Q: An arginine stands out on the target's helix, its positive charge beside a stretch of isoleucine and leucine side chains. The target is a pentapeptide repeat-containing protein from Okeania, and the binder is a nanobody, numbered sequentially rather than by an antibody scheme.

Target: MRFVYSLTTTLLTVFWLTIPVFAQSKSNSMERIKTIQRLLSTYECQGCDLGEADLSEADLSEADLLGANLQKANLKGANLRGAILSGANLIEANLAGANLSGAIMHGTTMQKADLTDTNLSWADLYQAYMEKAKLNRANLSNANLNQAKLEQTDFCEATLPSGKKGDCSNDKK

Starting nanobody: QVQLVETGGGLVQPGGSLRLSCTASGFTGKILLMTWYRQAPGKQRELVAVILTSDGATNYTDSVRGRFTISRDNTKNMVYLQMNSLKPEDTAVYYCNVNINDSWGQGTQVTVSS

Co-folded model of the target and the binder:
């Protein structure tokens, strides 16, 4: 009868593997409240599900959001100065006008994110995924873009790490 | 620097109702979460109700669920607590808070006579 326990363990393992690794894009009301309570009481929210959350203008300076789900979240005008966002999911998030100065963003996924008018000065974007992101007028002074994925990223009028302004000539492929 | 002002407390008979109000000022950034706590004599302050400012989602401690209703006015940075079917065990000083701030107001006394 020991193999029955082994089969049960195997079934539980398979069940865990079939559960999406990514949290649902929107959690139920009680889980949203608990997540916001954790974030605001500790500023430590590693792996939290904040997908589609309205965090506009929130003060999240120096928050630990390592590996958090922020897909499609509204972070417009939020203060994320010095925040830890490494491995976080910001796909299609709205970060327009946010302050990300000094943020640690290693391997952060930001495809199609709106980073218009962001302050990314001194941000560490090492290996960030930024394909199709909008960085119009963003400040990237002293940012680290080494190994970042920048295909189709819009840098129009951005201040690049070099200090040069980003190109707005979208007629080219 | 955050200032929280609670009003609306008083003496009521069991089964009665009160509506508490809270005004928040002096904070920086956006208020994401508004709460009511209460503290009975000799006890620790406990959470009563919470509301998210974004979509109005709420939660309550079990002892008040169905009797109390938290609501907010985002334009005035006010939070309310409608308390119905009051019981003697609801007797406490009630405090509001915003964003789980370390600053507290003076609270408002609610007394439910036996």

How do they meet?

A: All structures and outcomes here are computed, and none has been confirmed by experiment. That arginine, target Arg32, pairs with binder Asp55 in CDR2. Hydrophobic residues from all three CDRs cover target Ile33, Ile36 and Leu40, while binder Lys30 reaches Asp54 and Ser56 in a target loop.

Q: What happens with phenylalanine in place of the binder's Ile100, in CDR3?

A: The mutant ranks far worse than the start. Isoleucine rests against target Gln37, Leu40 and Ser41, whereas with phenylalanine the nanobody has no reliable placement. The rigid ring may be too bulky here.

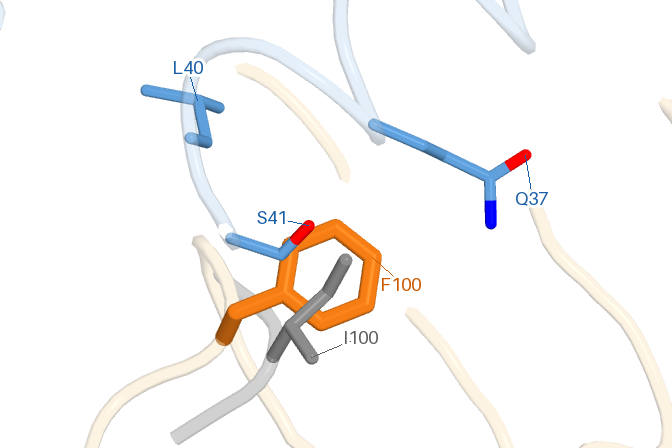
Phenylalanine (orange) in place of binder Ile100 (gray), with target Gln37, Leu40 and Ser41 in blue. Each close-up shows one of several predicted models, with close polar atoms joined by dashes; a bond that most other predictions lack is treated as absent in the text.

Q: And isoleucine in place of Leu52, in CDR2?

A: That is expected to hurt. Leucine touches target Arg32, Ile33 and Ile36. Isoleucine loses Ile36, although binder Leu33 picks up target Leu40. Branching closer to the backbone seems to fit this spot less well.

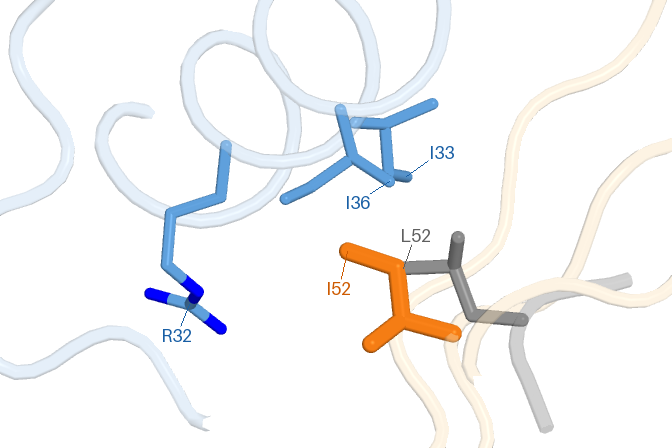
Isoleucine in place of binder Leu52, with target Arg32, Ile33 and Ile36.

Q: What about phenylalanine in place of Leu52?

A: It is predicted to destabilize the complex greatly. Leucine's packing against the helix gives way to an uncertain arrangement, perhaps because the space cannot accommodate an aromatic ring.

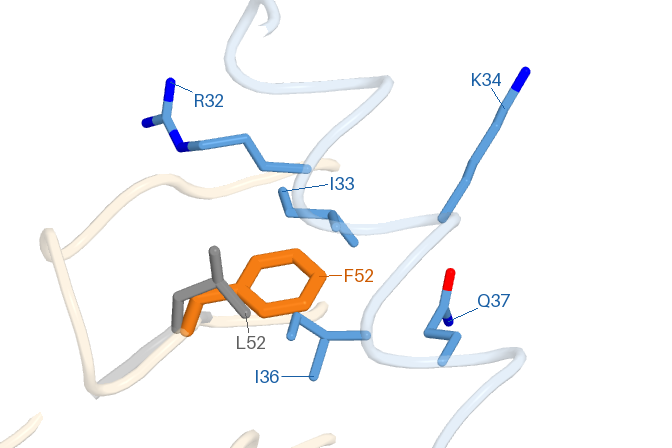
Phenylalanine in place of binder Leu52, laid onto the earlier pose, near target Arg32, Ile33, Ile36 and Gln37.

Q: How does lysine in place of the binder's Asp55 fare?

A: It ranks far worse. Aspartate forms the salt bridge to target Arg32, and the mutant cannot be positioned with confidence. Lysine would bring two positive charges together, a likely cause.

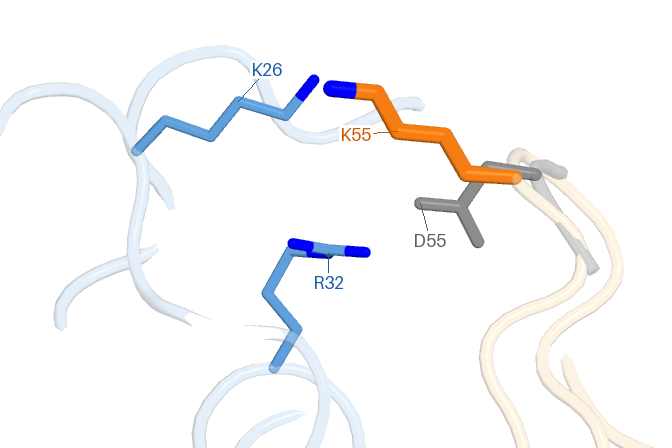
Lysine in place of binder Asp55, laid onto the earlier pose, with target Lys26 and Arg32.

Q: Glutamine in place of Ala57, also in CDR2?

A: This is expected to hurt badly. Alanine's methyl group lies against target Ile33, but no dependable complex emerges with glutamine. A polar amide may be a poor neighbor for that hydrophobic side chain.

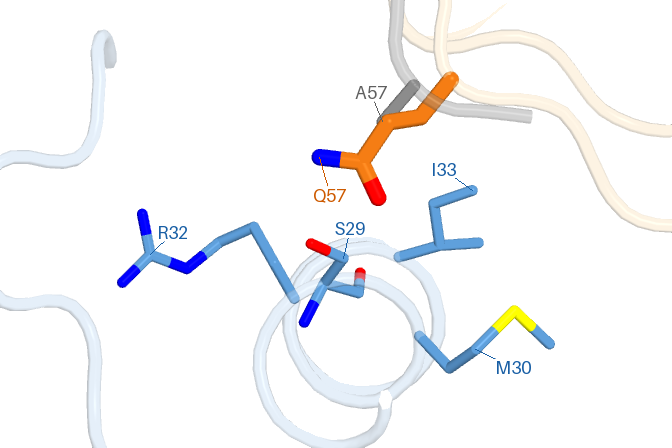
Glutamine in place of binder Ala57, with target Ser29, Met30, Arg32 and Ile33.

Q: What does threonine in place of the binder's Leu52 do?

A: The mutant ranks far worse, and its docking is uncertain. Shorter and more polar than leucine, threonine probably cannot cover target Ile33 and Ile36 in the same way.

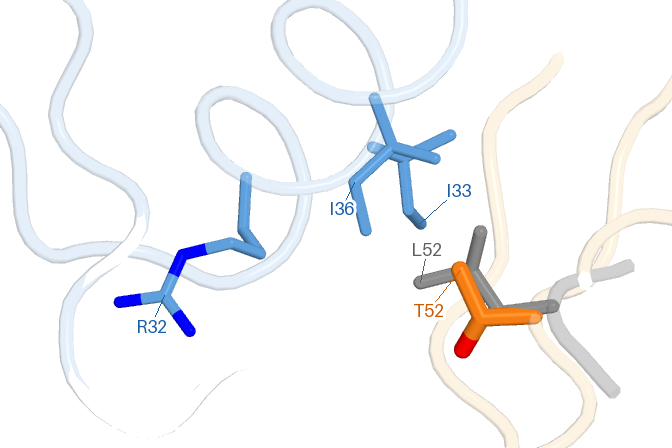
Threonine in place of binder Leu52, with target Arg32, Ile33 and Ile36.

Q: And tyrosine in place of the binder's Asp55?

A: A large destabilization is predicted, with no trustworthy geometry to inspect. Tyrosine, like lysine, lacks the negative charge that pairs with target Arg32, which suggests that losing the salt bridge matters even without repulsion. Its bulk may also contribute.

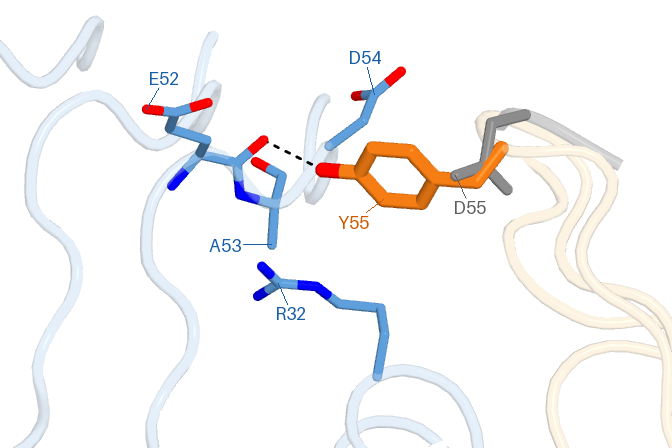
Tyrosine in place of binder Asp55, with target Arg32, Glu52, Ala53 and Asp54.

Q: What about asparagine in place of Thr58 in CDR2, together with methionine in place of Ile100?

A: The pair ranks better than the start, and both carry forward in the best design so far. Binder position 58 only grazes target Ile33, before and after. Methionine keeps the packing on target Leu40 and Ser41 but gives up Gln37. Its flexible chain may settle more easily on the helix, though the contacts don't explain the gain and neither substitution can be credited alone.

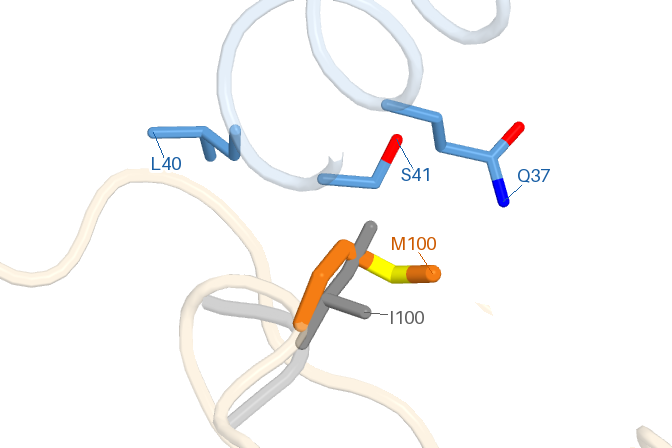
Methionine in place of binder Ile100, with target Gln37, Leu40 and Ser41.

Q: From there, histidine in place of Asn58 and serine in place of Asn99, in CDR3?

A: Together they are expected to hurt considerably. Histidine remains at the fringe of target Ile33, while the shorter serine hardly reaches target Leu40, where asparagine makes solid contact. Binder Leu52 also loses target Arg32. Thinner packing may be responsible, but either substitution could be the source.

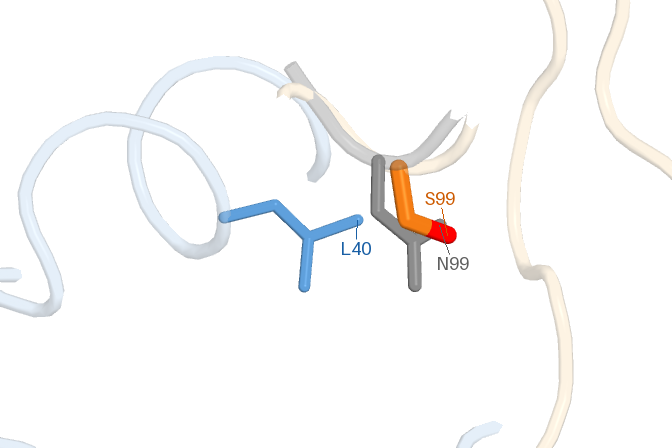
Serine in place of binder Asn99, with target Leu40.

Q: How about valine in place of Leu32, in CDR1?

A: It ranks worse than the best design so far. There, leucine spans target Leu40 on the helix and Leu55 in the loop. Valine merely brushes these and their neighbors, and binder Asn59 loses contact with target Met30. One carbon smaller, valine appears too short to fill the gap.

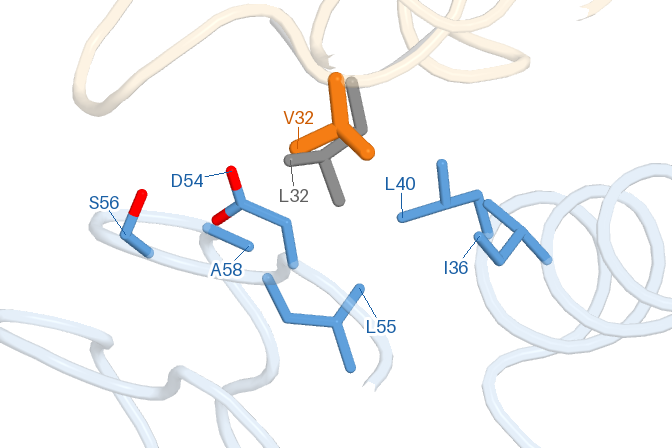
Valine in place of binder Leu32, near target Ile36, Leu40, Leu55 and Ala58.

Q: Arginine in place of Leu33 in CDR1, with glutamate in place of Asp55?

A: The combination is predicted to destabilize the complex severely, leaving the nanobody's position unresolved. Arginine would put a charge where leucine meets target Ile36 and Gln37. Glutamate keeps the charge that suits target Arg32 but lengthens the side chain. Their effects cannot be separated.

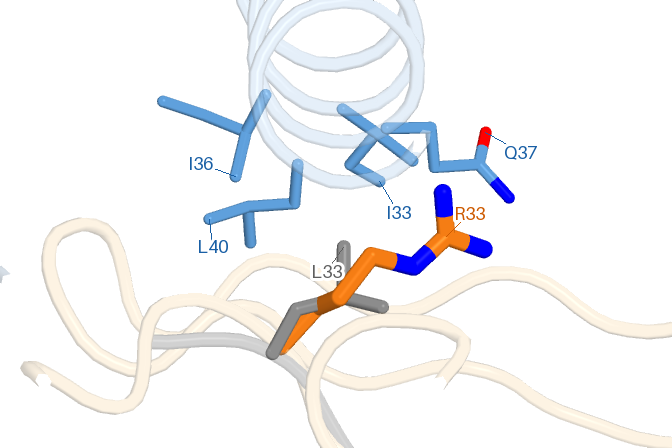
Arginine in place of binder Leu33, laid onto the earlier pose, with target Ile33, Ile36, Gln37 and Leu40.

Q: And leucine in place of the binder's Ala57?

A: The ranking is about the same, so alanine stays. Leucine keeps target Ile33 and adds Ser29, but binder Lys30 loses its salt bridge to target Asp54, and binder Leu52 loses target Arg32. The gains and losses may cancel. Since leucine is tolerated, size alone is unlikely to explain the glutamine result.

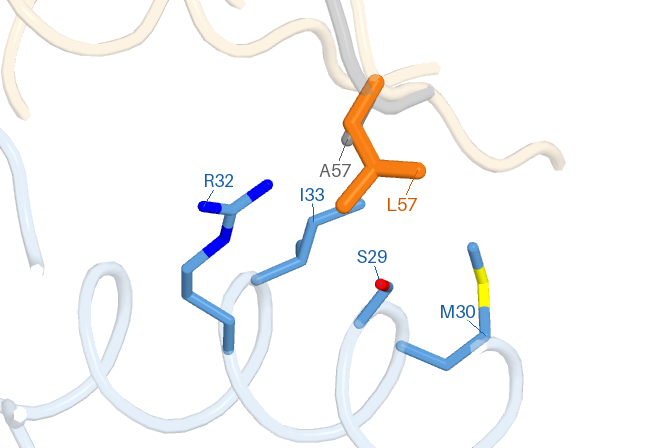
Leucine in place of binder Ala57, with target Ser29, Met30, Arg32 and Ile33.

Q: What comes of isoleucine in place of the binder's Leu33?

A: This is expected to help, and the mutant becomes the best design so far. Both side chains sit against target Ile36 and Gln37, but binder Met100 now reaches Gln37 too. The different branching may let neighboring side chains fit the helix more closely.

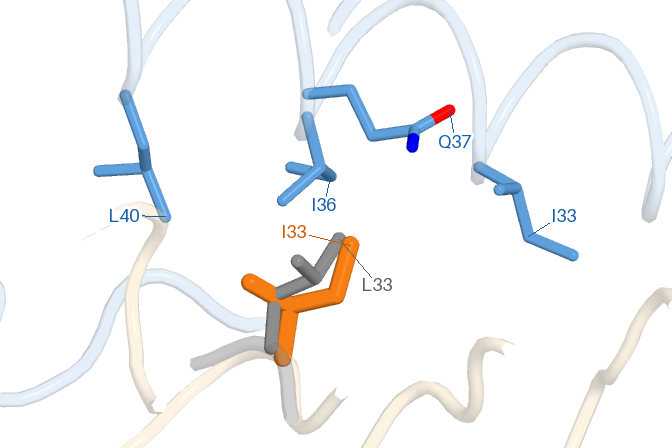
Isoleucine in place of binder Leu33, with target Ile33, Ile36, Gln37 and Leu40.

Q: And arginine in place of Lys30, in CDR1?

A: It is predicted to stabilize the complex and is kept. Lysine already has a salt bridge to target Asp54, a hydrogen bond to Ser56, and both packing and a backbone hydrogen bond with Glu57. Arginine retains these and adds hydrogen bonds to the backbone of target Asp54 and Ser56, plausibly because its broad guanidinium group can reach several acceptors at once. Binder Thr28 also gains a hydrogen bond to target Asp59.

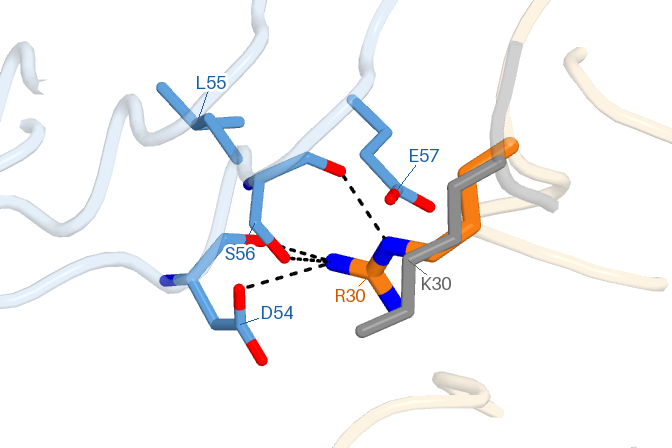
Arginine in place of binder Lys30, with target Asp54, Leu55, Ser56 and Glu57.

Q: What about phenylalanine in place of Gly29 and leucine in place of Ile33, both in CDR1?

A: That mutant ranks worse. Glycine skims target Glu57 and Asp59, while phenylalanine finds no lasting contact. Leucine still meets target Ile36 and Gln37. Elsewhere, binder Thr28 loses its bond to target Asp59, binder Arg30 its bond to the target Asp54 backbone, and binder Leu32 its contact with target Ala58. CDR1 may need glycine's flexibility, but the mutant also undoes a favorable substitution, so the ring cannot take all the blame.

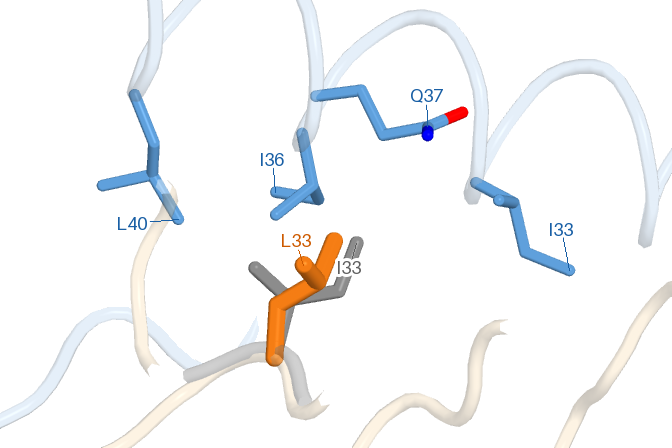
Leucine in place of binder Ile33, with target Ile33, Ile36, Gln37 and Leu40.

Q: Which design is best overall?

A: The one carrying Arg30, Ile33, Asn58 and Met100. It ranks far better than the start, and its interface is predicted with confidence.

Final nanobody: QVQLVETGGGLVQPGGSLRLSCTASGFTGRILIMTWYRQAPGKQRELVAVILTSDGANNYTDSVRGRFTISRDNTKNMVYLQMNSLKPEDTAVYYCNVNMNDSWGQGTQVTVSS

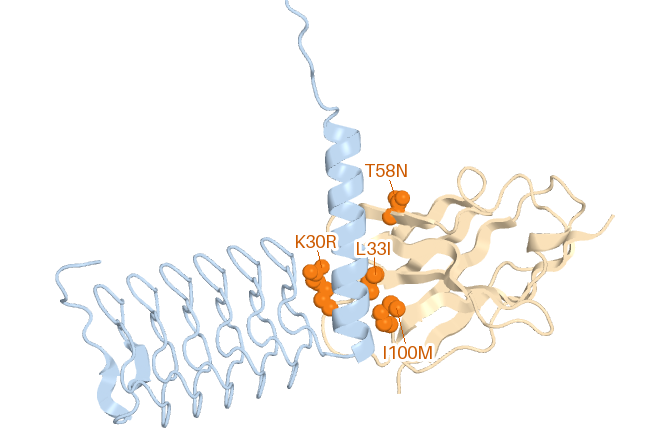
The final complex, with the target pale blue, the binder pale orange and side chains that differ from the start as orange spheres.

Q: So what does this target want from a binder?

A: The predictions favor closely fitting aliphatic side chains along the target's helix: binder Leu52 against target Ile33 and Ile36, binder Ile33 against Ile36 and Gln37, and binder Leu32 between Leu40 and Leu55. Binder Asn99 and Met100 also cover target Leu40, though the support for each comes from paired substitutions.

Around that core, they favor complementary charges, with binder Asp55 facing target Arg32 and binder Arg30 engaging the acidic loop at target Asp54. In the binder, they disfavor phenylalanine at 52 or 100, beta-branched residues at 32 or 52, glutamine at 57, and loss of the negative charge at 55. Shape appears to matter even between isomers, since isoleucine ranks above leucine at 33 and below it at 52.